Minibinder variants against adenylylsulfate kinase

The binder covers a surface of adenylylsulfate kinase from Actinomycetes made of a proline-containing loop and a helical stretch that mixes hydrophobic and charged side chains.

Target sequence: MNLLVLISGPIAAGKSTLAREVARQLRELGRTVALVELDTVAEMALPTLPDWDWAHSIHAGLVGAWSATPIEVVLDEGTETPAEVAQVLRAVPEGAPVLKVVLVADVERSWERAQGDPTRGLSKDRDFLTEMYERFAAGLPELERDLLLDVEATSLEERVVAVVTEAVRRLAVP

Starting minibinder, 74 residues: GRPEEFYKVEIAVKNPEQAAEYKAKINLKASELGVYVSVLPFEARGILKVWIADRKTGLTKEEFKAIFEAAAKQ

Structure prediction before any mutation:
């Protein structure tokens, strides 16, 4: 039975950066890790992707497929809402251990960070980002989590250490 | 490169089924135009919010609305 590490958070909060660094550090510790990023799935079809629900469905299916292998860690990134998390959890084997990580961030600070990032599009628009953060906030009370990481109160290194430490602890428990 | 322009247009929908149908057609049209969109339902007002990032076309907000409404109704 492998460990699922599930990273959720609003757009432009650094989910991908966190997931990639956590995967790197777990691999350096000798763990086998499958990193499953929603944006990587969507990129298979972009710019001609008619419905993001398809990308979410395929992403959840890939998490499930990796969870069915002897791989030690499946590291999932891309969920923002309770419904999206539920879709992923339905795809993994019943009783699989799950480490649920939720990022929170301040919309103004996220908007400021996006201005300097050439890979961002709509995240640079303040009105759009405000809308997305309001939608995230509405679902946040229903997002179950083992770790709640405030991007504004922590450094990336601190967040990575928190996730890696907890993942290693859980991997040590049969 | 070309400065990026951001717009929001609102398109009326009768129900969630039509919202899903319109969303798919608008996403496909945006792809044909080379424009990035995020199409989000707002049930309380019976609308789709279409957020647009345009680096390519130079179309106005009003032109985008007309194009996406026409595509949605096909």

Every structure here, and every gain, loss or tie, is computed rather than measured. Edits are always in the binder.

The first mutant puts alanine in place of Ser31, a helix 1 residue that touches target Thr48 and hydrogen-bonds to the backbone of target Pro47. It is predicted to associate far more readily than the starting design. Ala31 rests against both residues, and binder Leu40 picks up target Met132. A small nonpolar group apparently suits this spot better than a hydroxyl, which is costly to desolvate. Ala31 is carried forward.

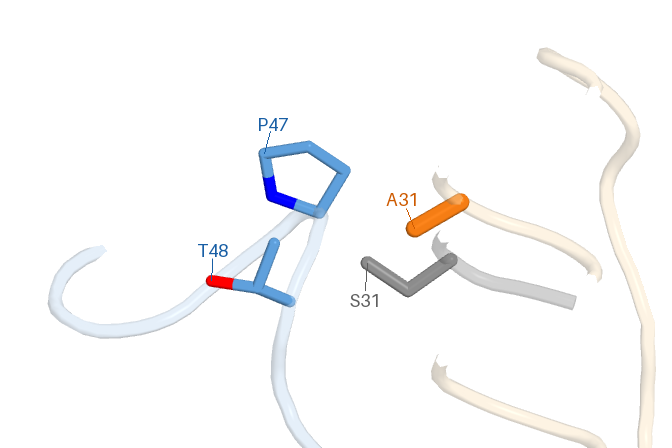
Alanine in place of Ser31 beside target Pro47 and Thr48, with the old side chain gray, the new orange and target residues blue. Throughout, dashed lines are the polar contacts of just the one model drawn; a bond that most other predictions lack is treated as absent in the text.

The next mutant has arginine in place of Phe6, serine in place of Lys23 and tyrosine in place of Trp51. Phe6, on strand 1, touches target Leu122, Lys124 and Asp125; Lys23, on helix 1, forms salt bridges with target Asp51 and Asp53; Trp51, on strand 3, covers target Leu122, Asp127, Phe128 and Glu131. Against the best design so far, the computed verdict is strongly destabilizing for binding. No reliable pose emerges, and the three effects cannot be separated.

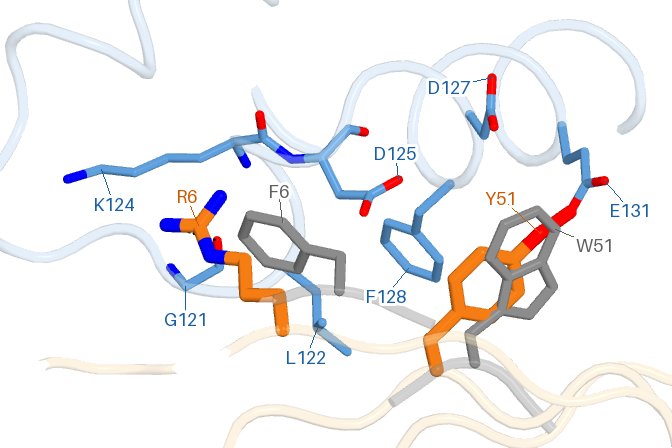
Tyrosine in place of Trp51 and arginine in place of Phe6, with target Leu122, Lys124, Phe128 and Glu131.

Leucine goes in place of Asn27, which lies against target Pro50 from helix 1 and hydrogen-bonds to its backbone. This binder is expected to stick far worse than the best design so far. Its placement is uncertain; leucine's inability to make that bond is a likely cause.

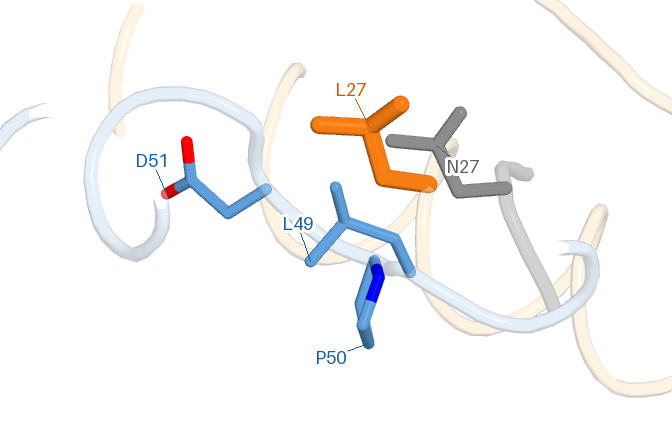
Leucine in place of Asn27, near target Leu49, Pro50 and Asp51.

Consider isoleucine in place of Phe6, glutamine in place of Leu28 and leucine in place of Val37. Phe6 meets the target's helical stretch, Leu28 on helix 1 contacts target Thr48 and Pro50, and Val37 on strand 2 grazes target Leu122. Together they hurt predicted binding badly. The model finds no dependable arrangement, perhaps because packing suffers on both target patches.

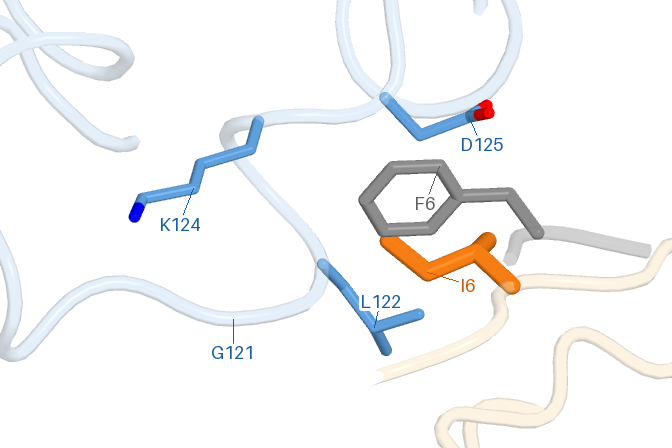
Isoleucine in place of Phe6, near target Leu122, Lys124 and Asp125.

Serine goes in place of Leu28, the neighbour of target Thr48 and Pro50. Carrying it, the binder is predicted to be far weaker than the best design so far. It has no settled pose, suggesting that a small polar side chain cannot replace leucine's hydrophobic cover of the loop.

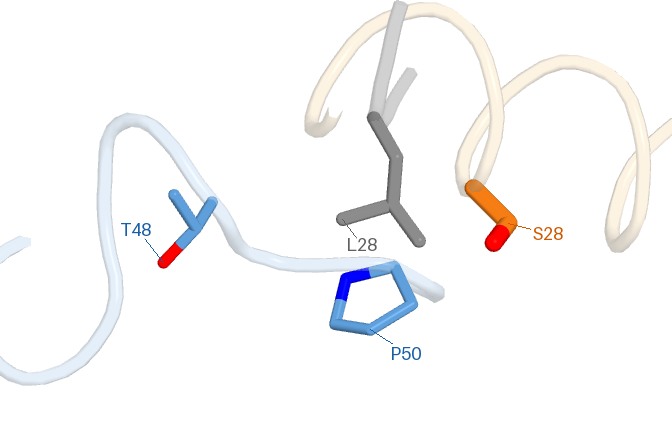
Serine in place of Leu28, beside target Thr48 and Pro50.

Tyrosine in place of Phe6 adds a hydroxyl to the ring touching target Leu122, Lys124 and Asp125. The modelled complex is much less tight than with the best design so far. Yet Tyr6 keeps those partners and adds a hydrogen bond to the backbone of target Gly121, so the contacts do not explain the loss.

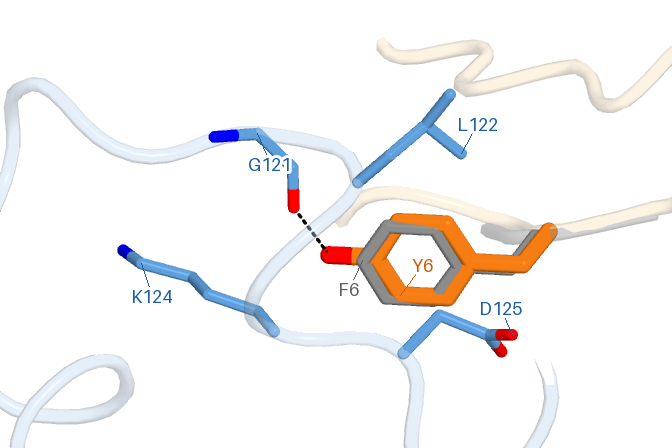
Tyrosine in place of Phe6, with target Gly121, Leu122, Lys124 and Asp125.

Another mutant combines lysine in place of Phe6, valine in place of Asn27 and serine in place of Leu28. The old ring contacts target Leu122, and the other two meet target Pro50. Predicted association falls far below that of the best design so far. No trustworthy pose results; the serine edit, damaging alone, may be sufficient cause.

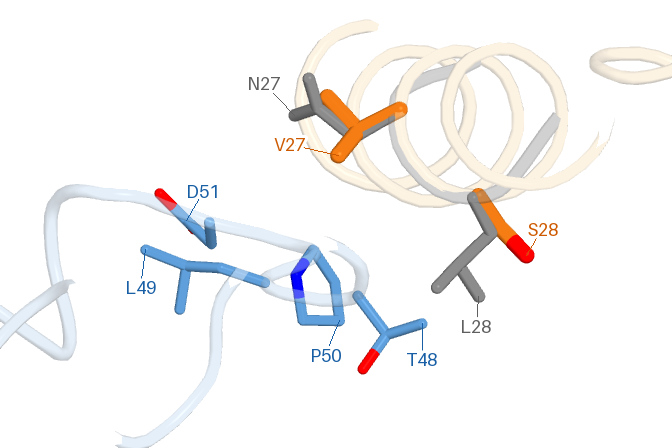
Valine in place of Asn27 and serine in place of Leu28, laid onto the earlier pose near target Thr48 and Pro50.

Phenylalanine goes in place of Asn27, the hydrogen-bond partner of target Pro50. The edit is computed to destabilize binding greatly. The binder's position is unresolved. Like leucine, phenylalanine lacks the amide, which again points to the backbone bond.

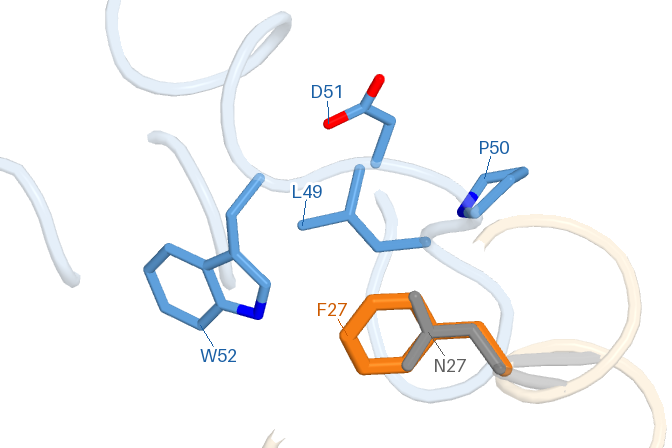
Phenylalanine in place of Asn27, laid onto the earlier pose near target Pro50 and Trp52.

Next come glutamate in place of Tyr36, on strand 2, and glutamine in place of Arg55, in a loop. In the best design so far, Tyr36 has no persistent contact and Arg55 brushes target Pro118 and Arg120. The mutant is predicted to stick better. Glu36 nestles against target Gly121 and Leu122 and hydrogen-bonds to the latter's backbone, while Gln55 has no regular partner. The new bond plausibly helps, though neither edit is tested alone. Both are carried forward.

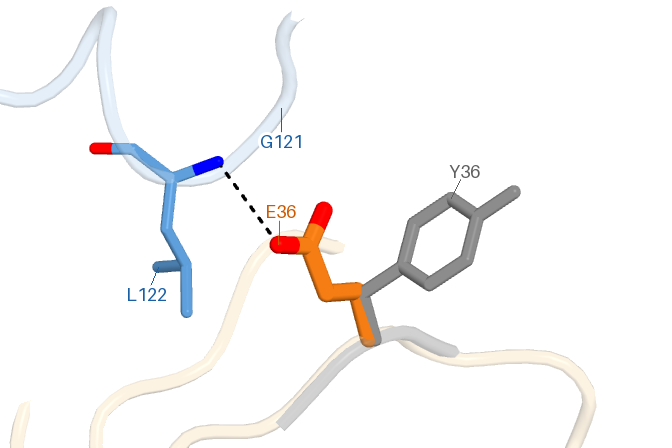
Glutamate in place of Tyr36, beside target Gly121 and Leu122.

Now take tyrosine in place of Leu28, which spans target Thr48 and Pro50. It hurts modelled binding relative to the best design so far. Tyr28 keeps only Pro50, and binder Ala31 loses target Pro47, as though the bulky ring unseats the helix from the loop.

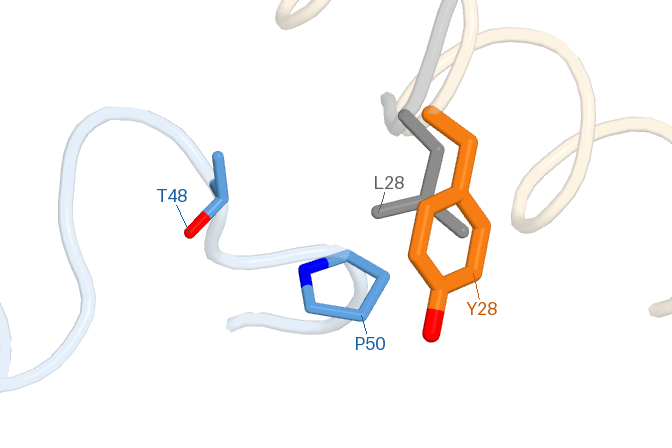
Tyrosine in place of Leu28, beside target Thr48 and Pro50.

Methionine in place of Lys23 comes with lysine in place of Asn27 and leucine in place of Ile52. Lys23 pairs with target Asp51 and Asp53, Asn27 bonds to target Pro50, and Ile52 on strand 3 skims target Leu122. The result is expected to be a far weaker binder than the best design so far. It cannot be placed reliably, possibly because its polar links to the loop are disrupted.

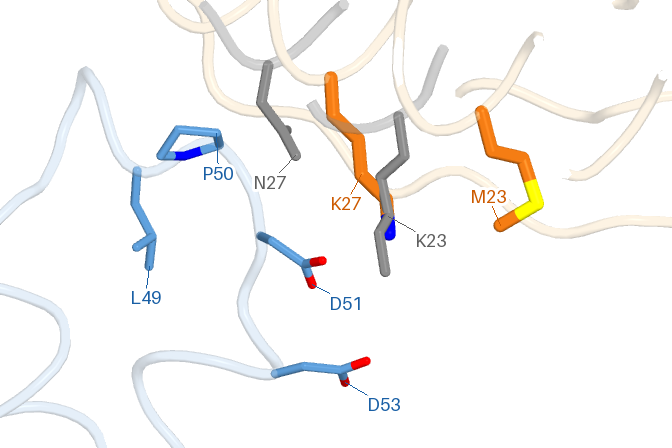
Lysine in place of Asn27 and methionine in place of Lys23, with target Pro50, Asp51 and Asp53.

The next mutant has glutamine in place of Pro41, aspartate in place of Phe42 and tyrosine in place of Trp51. On strand 2, Pro41 just reaches target Arg135 and Phe42 has no lasting contact; Trp51 covers target Leu122, Asp127, Phe128 and Glu131. The complex is predicted to be tighter than with the best design so far. Tyr51 keeps those partners and hydrogen-bonds to Glu131, the Gln41 backbone bonds to Arg135, and Asp42 grazes that arginine. Binder Leu40 gains target Glu131, while binder Lys23 loses its bridge to target Asp51. The new bonds may outweigh that loss, but no single edit can be credited. All three are carried forward.

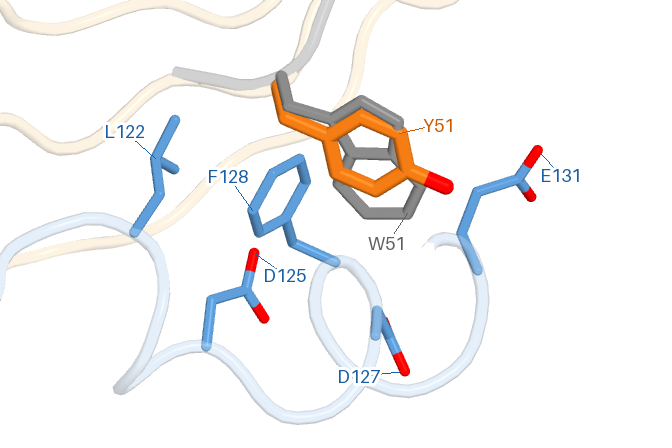
Tyrosine in place of Trp51, among target Leu122, Asp127, Phe128 and Glu131.

Leucine in place of Asn27 now joins tryptophan in place of Gln41 and asparagine in place of Lys49. The old residues bond to target Pro50, Arg135 and Glu131 respectively, the last through a salt bridge from strand 3. This mutant is computed to associate less readily than the best design so far. Leu27 touches Pro50 without bonding, Trp41 retains the backbone bond, and Asn49 scarcely reaches Glu131. The lost polar interactions are the likely cost.

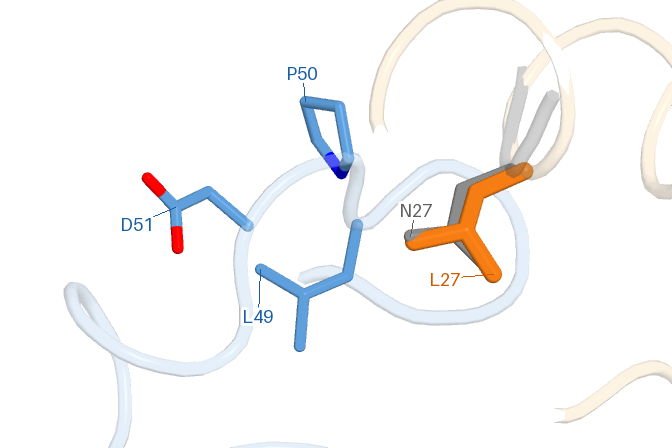
Leucine in place of Asn27, with target Leu49, Pro50 and Asp51.

Serine goes in place of Ala53, which sits on strand 3 against target Leu122. The predicted effect on binding is neutral. Ser53 keeps the contact, so either small side chain seems to fit. Alanine stays.

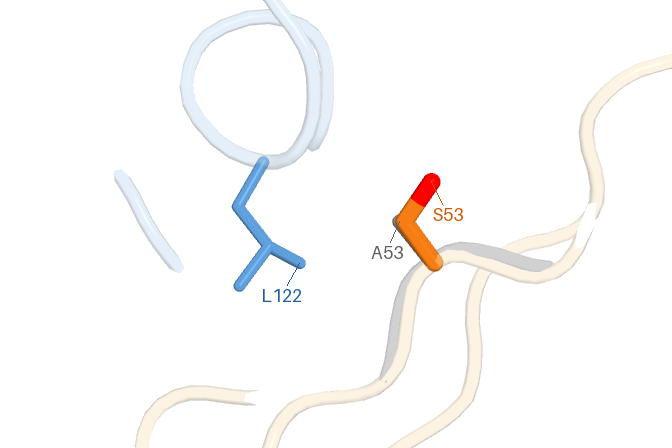
Serine in place of Ala53, beside target Leu122.

Lysine in place of Glu5 and proline in place of Ala12 alter strand 1 residues with no consistent target contact. The mutant is expected to stick about as well as the best design so far. Neither new residue engages the target, which probably explains the tie, and neither is kept.

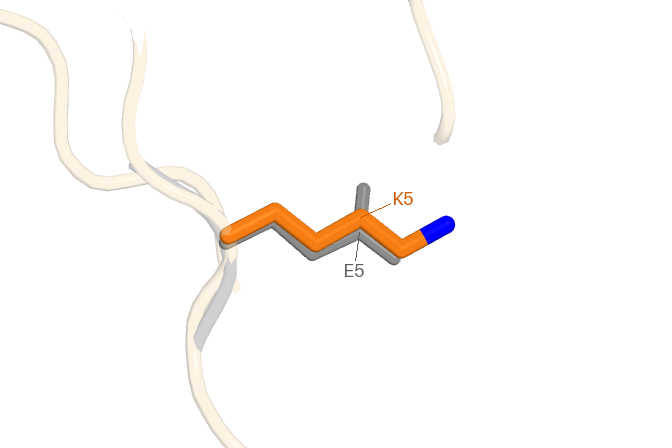
Lysine in place of Glu5, with no target residue close enough to draw.

Consider tryptophan in place of Glu36, which contacts target Gly121 and bonds to the target Leu122 backbone. It lowers predicted binding. Trp36 trades those contacts for target Leu46; like the original tyrosine, a large ring seems a poor substitute for glutamate's hydrogen bond.

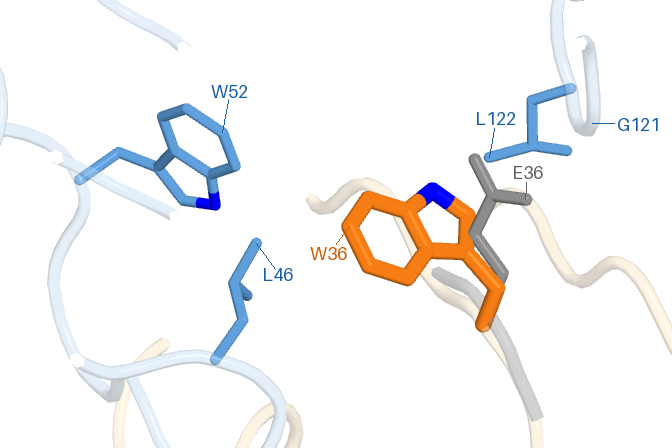
Tryptophan in place of Glu36, with target Leu46, Trp52, Gly121 and Leu122.

Phenylalanine goes in place of Leu40, which lies on strand 2 against target Glu131, Met132 and Arg135. Carrying it, the binder is modelled as weaker than the best design so far. Phe40 keeps these partners and adds target Phe128, so contacts alone do not explain the drop; the rigid ring may fit less comfortably.

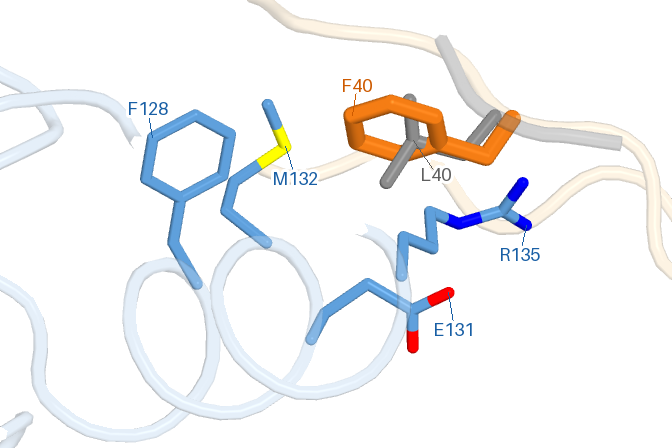
Phenylalanine in place of Leu40, among target Phe128, Glu131, Met132 and Arg135.

Tyrosine in place of Val37 accompanies aspartate in place of Tyr51 and tryptophan in place of Ile52. Val37 and Ile52 lightly touch target Leu122, while Tyr51 covers the helical stretch and bonds to target Glu131. The predicted complex is far less tight than with the best design so far. No clear pose appears. Aspartate may be repelled by target Asp127 and Glu131, and the larger rings may crowd the binder's fold.

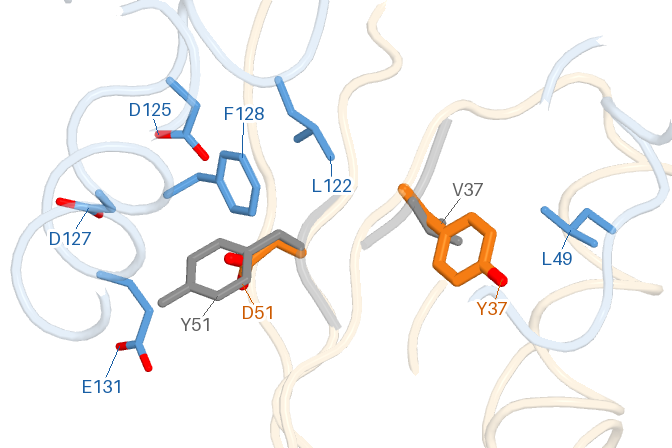
Aspartate in place of Tyr51 and tyrosine in place of Val37, laid onto the earlier pose near target Leu122, Asp127 and Glu131.

The best design overall carries Ala31, Glu36, Gln41, Asp42, Tyr51 and Gln55, and is predicted to bind far better than the start, with a confidently modelled interface.

Final sequence: GRPEEFYKVEIAVKNPEQAAEYKAKINLKAAELGVEVSVLQDEARGILKVYIADQKTGLTKEEFKAIFEAAAKQ

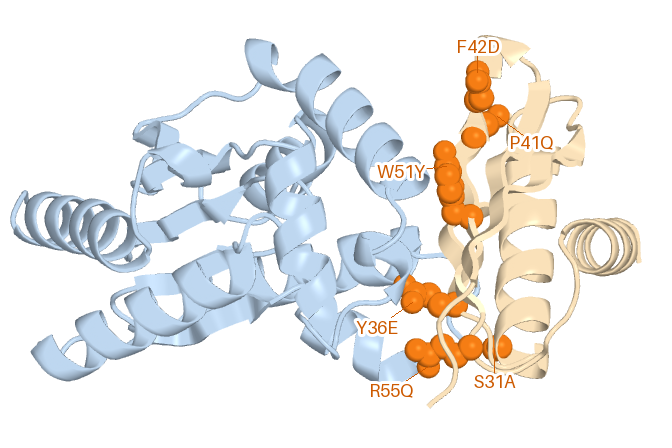
The whole final complex, target pale blue and binder pale orange, with side chains that differ from the start as orange spheres.

At the target's Pro47 to Pro50 loop, the predictions favor a binder helix offering a small nonpolar Ala31, an aliphatic Leu28 and an Asn27 amide that bonds to the backbone. Around target Leu122 and Phe128, they favor binder Phe6, a small residue at 53 and an aromatic ring at 51, with Leu40 against target Met132. Support for the polar links from binder Glu36 to target Leu122, binder Lys49 and Tyr51 to target Glu131, and the binder's backbone at 41 to target Arg135 comes mostly from combined edits.

The predictions disfavor hydrophobic replacements at binder position 27, serine or tyrosine at 28, tyrosine at 6, and bulky rings at 36 or 40. On this surface, an extra contact or hydrogen bond does not by itself ensure better predicted binding.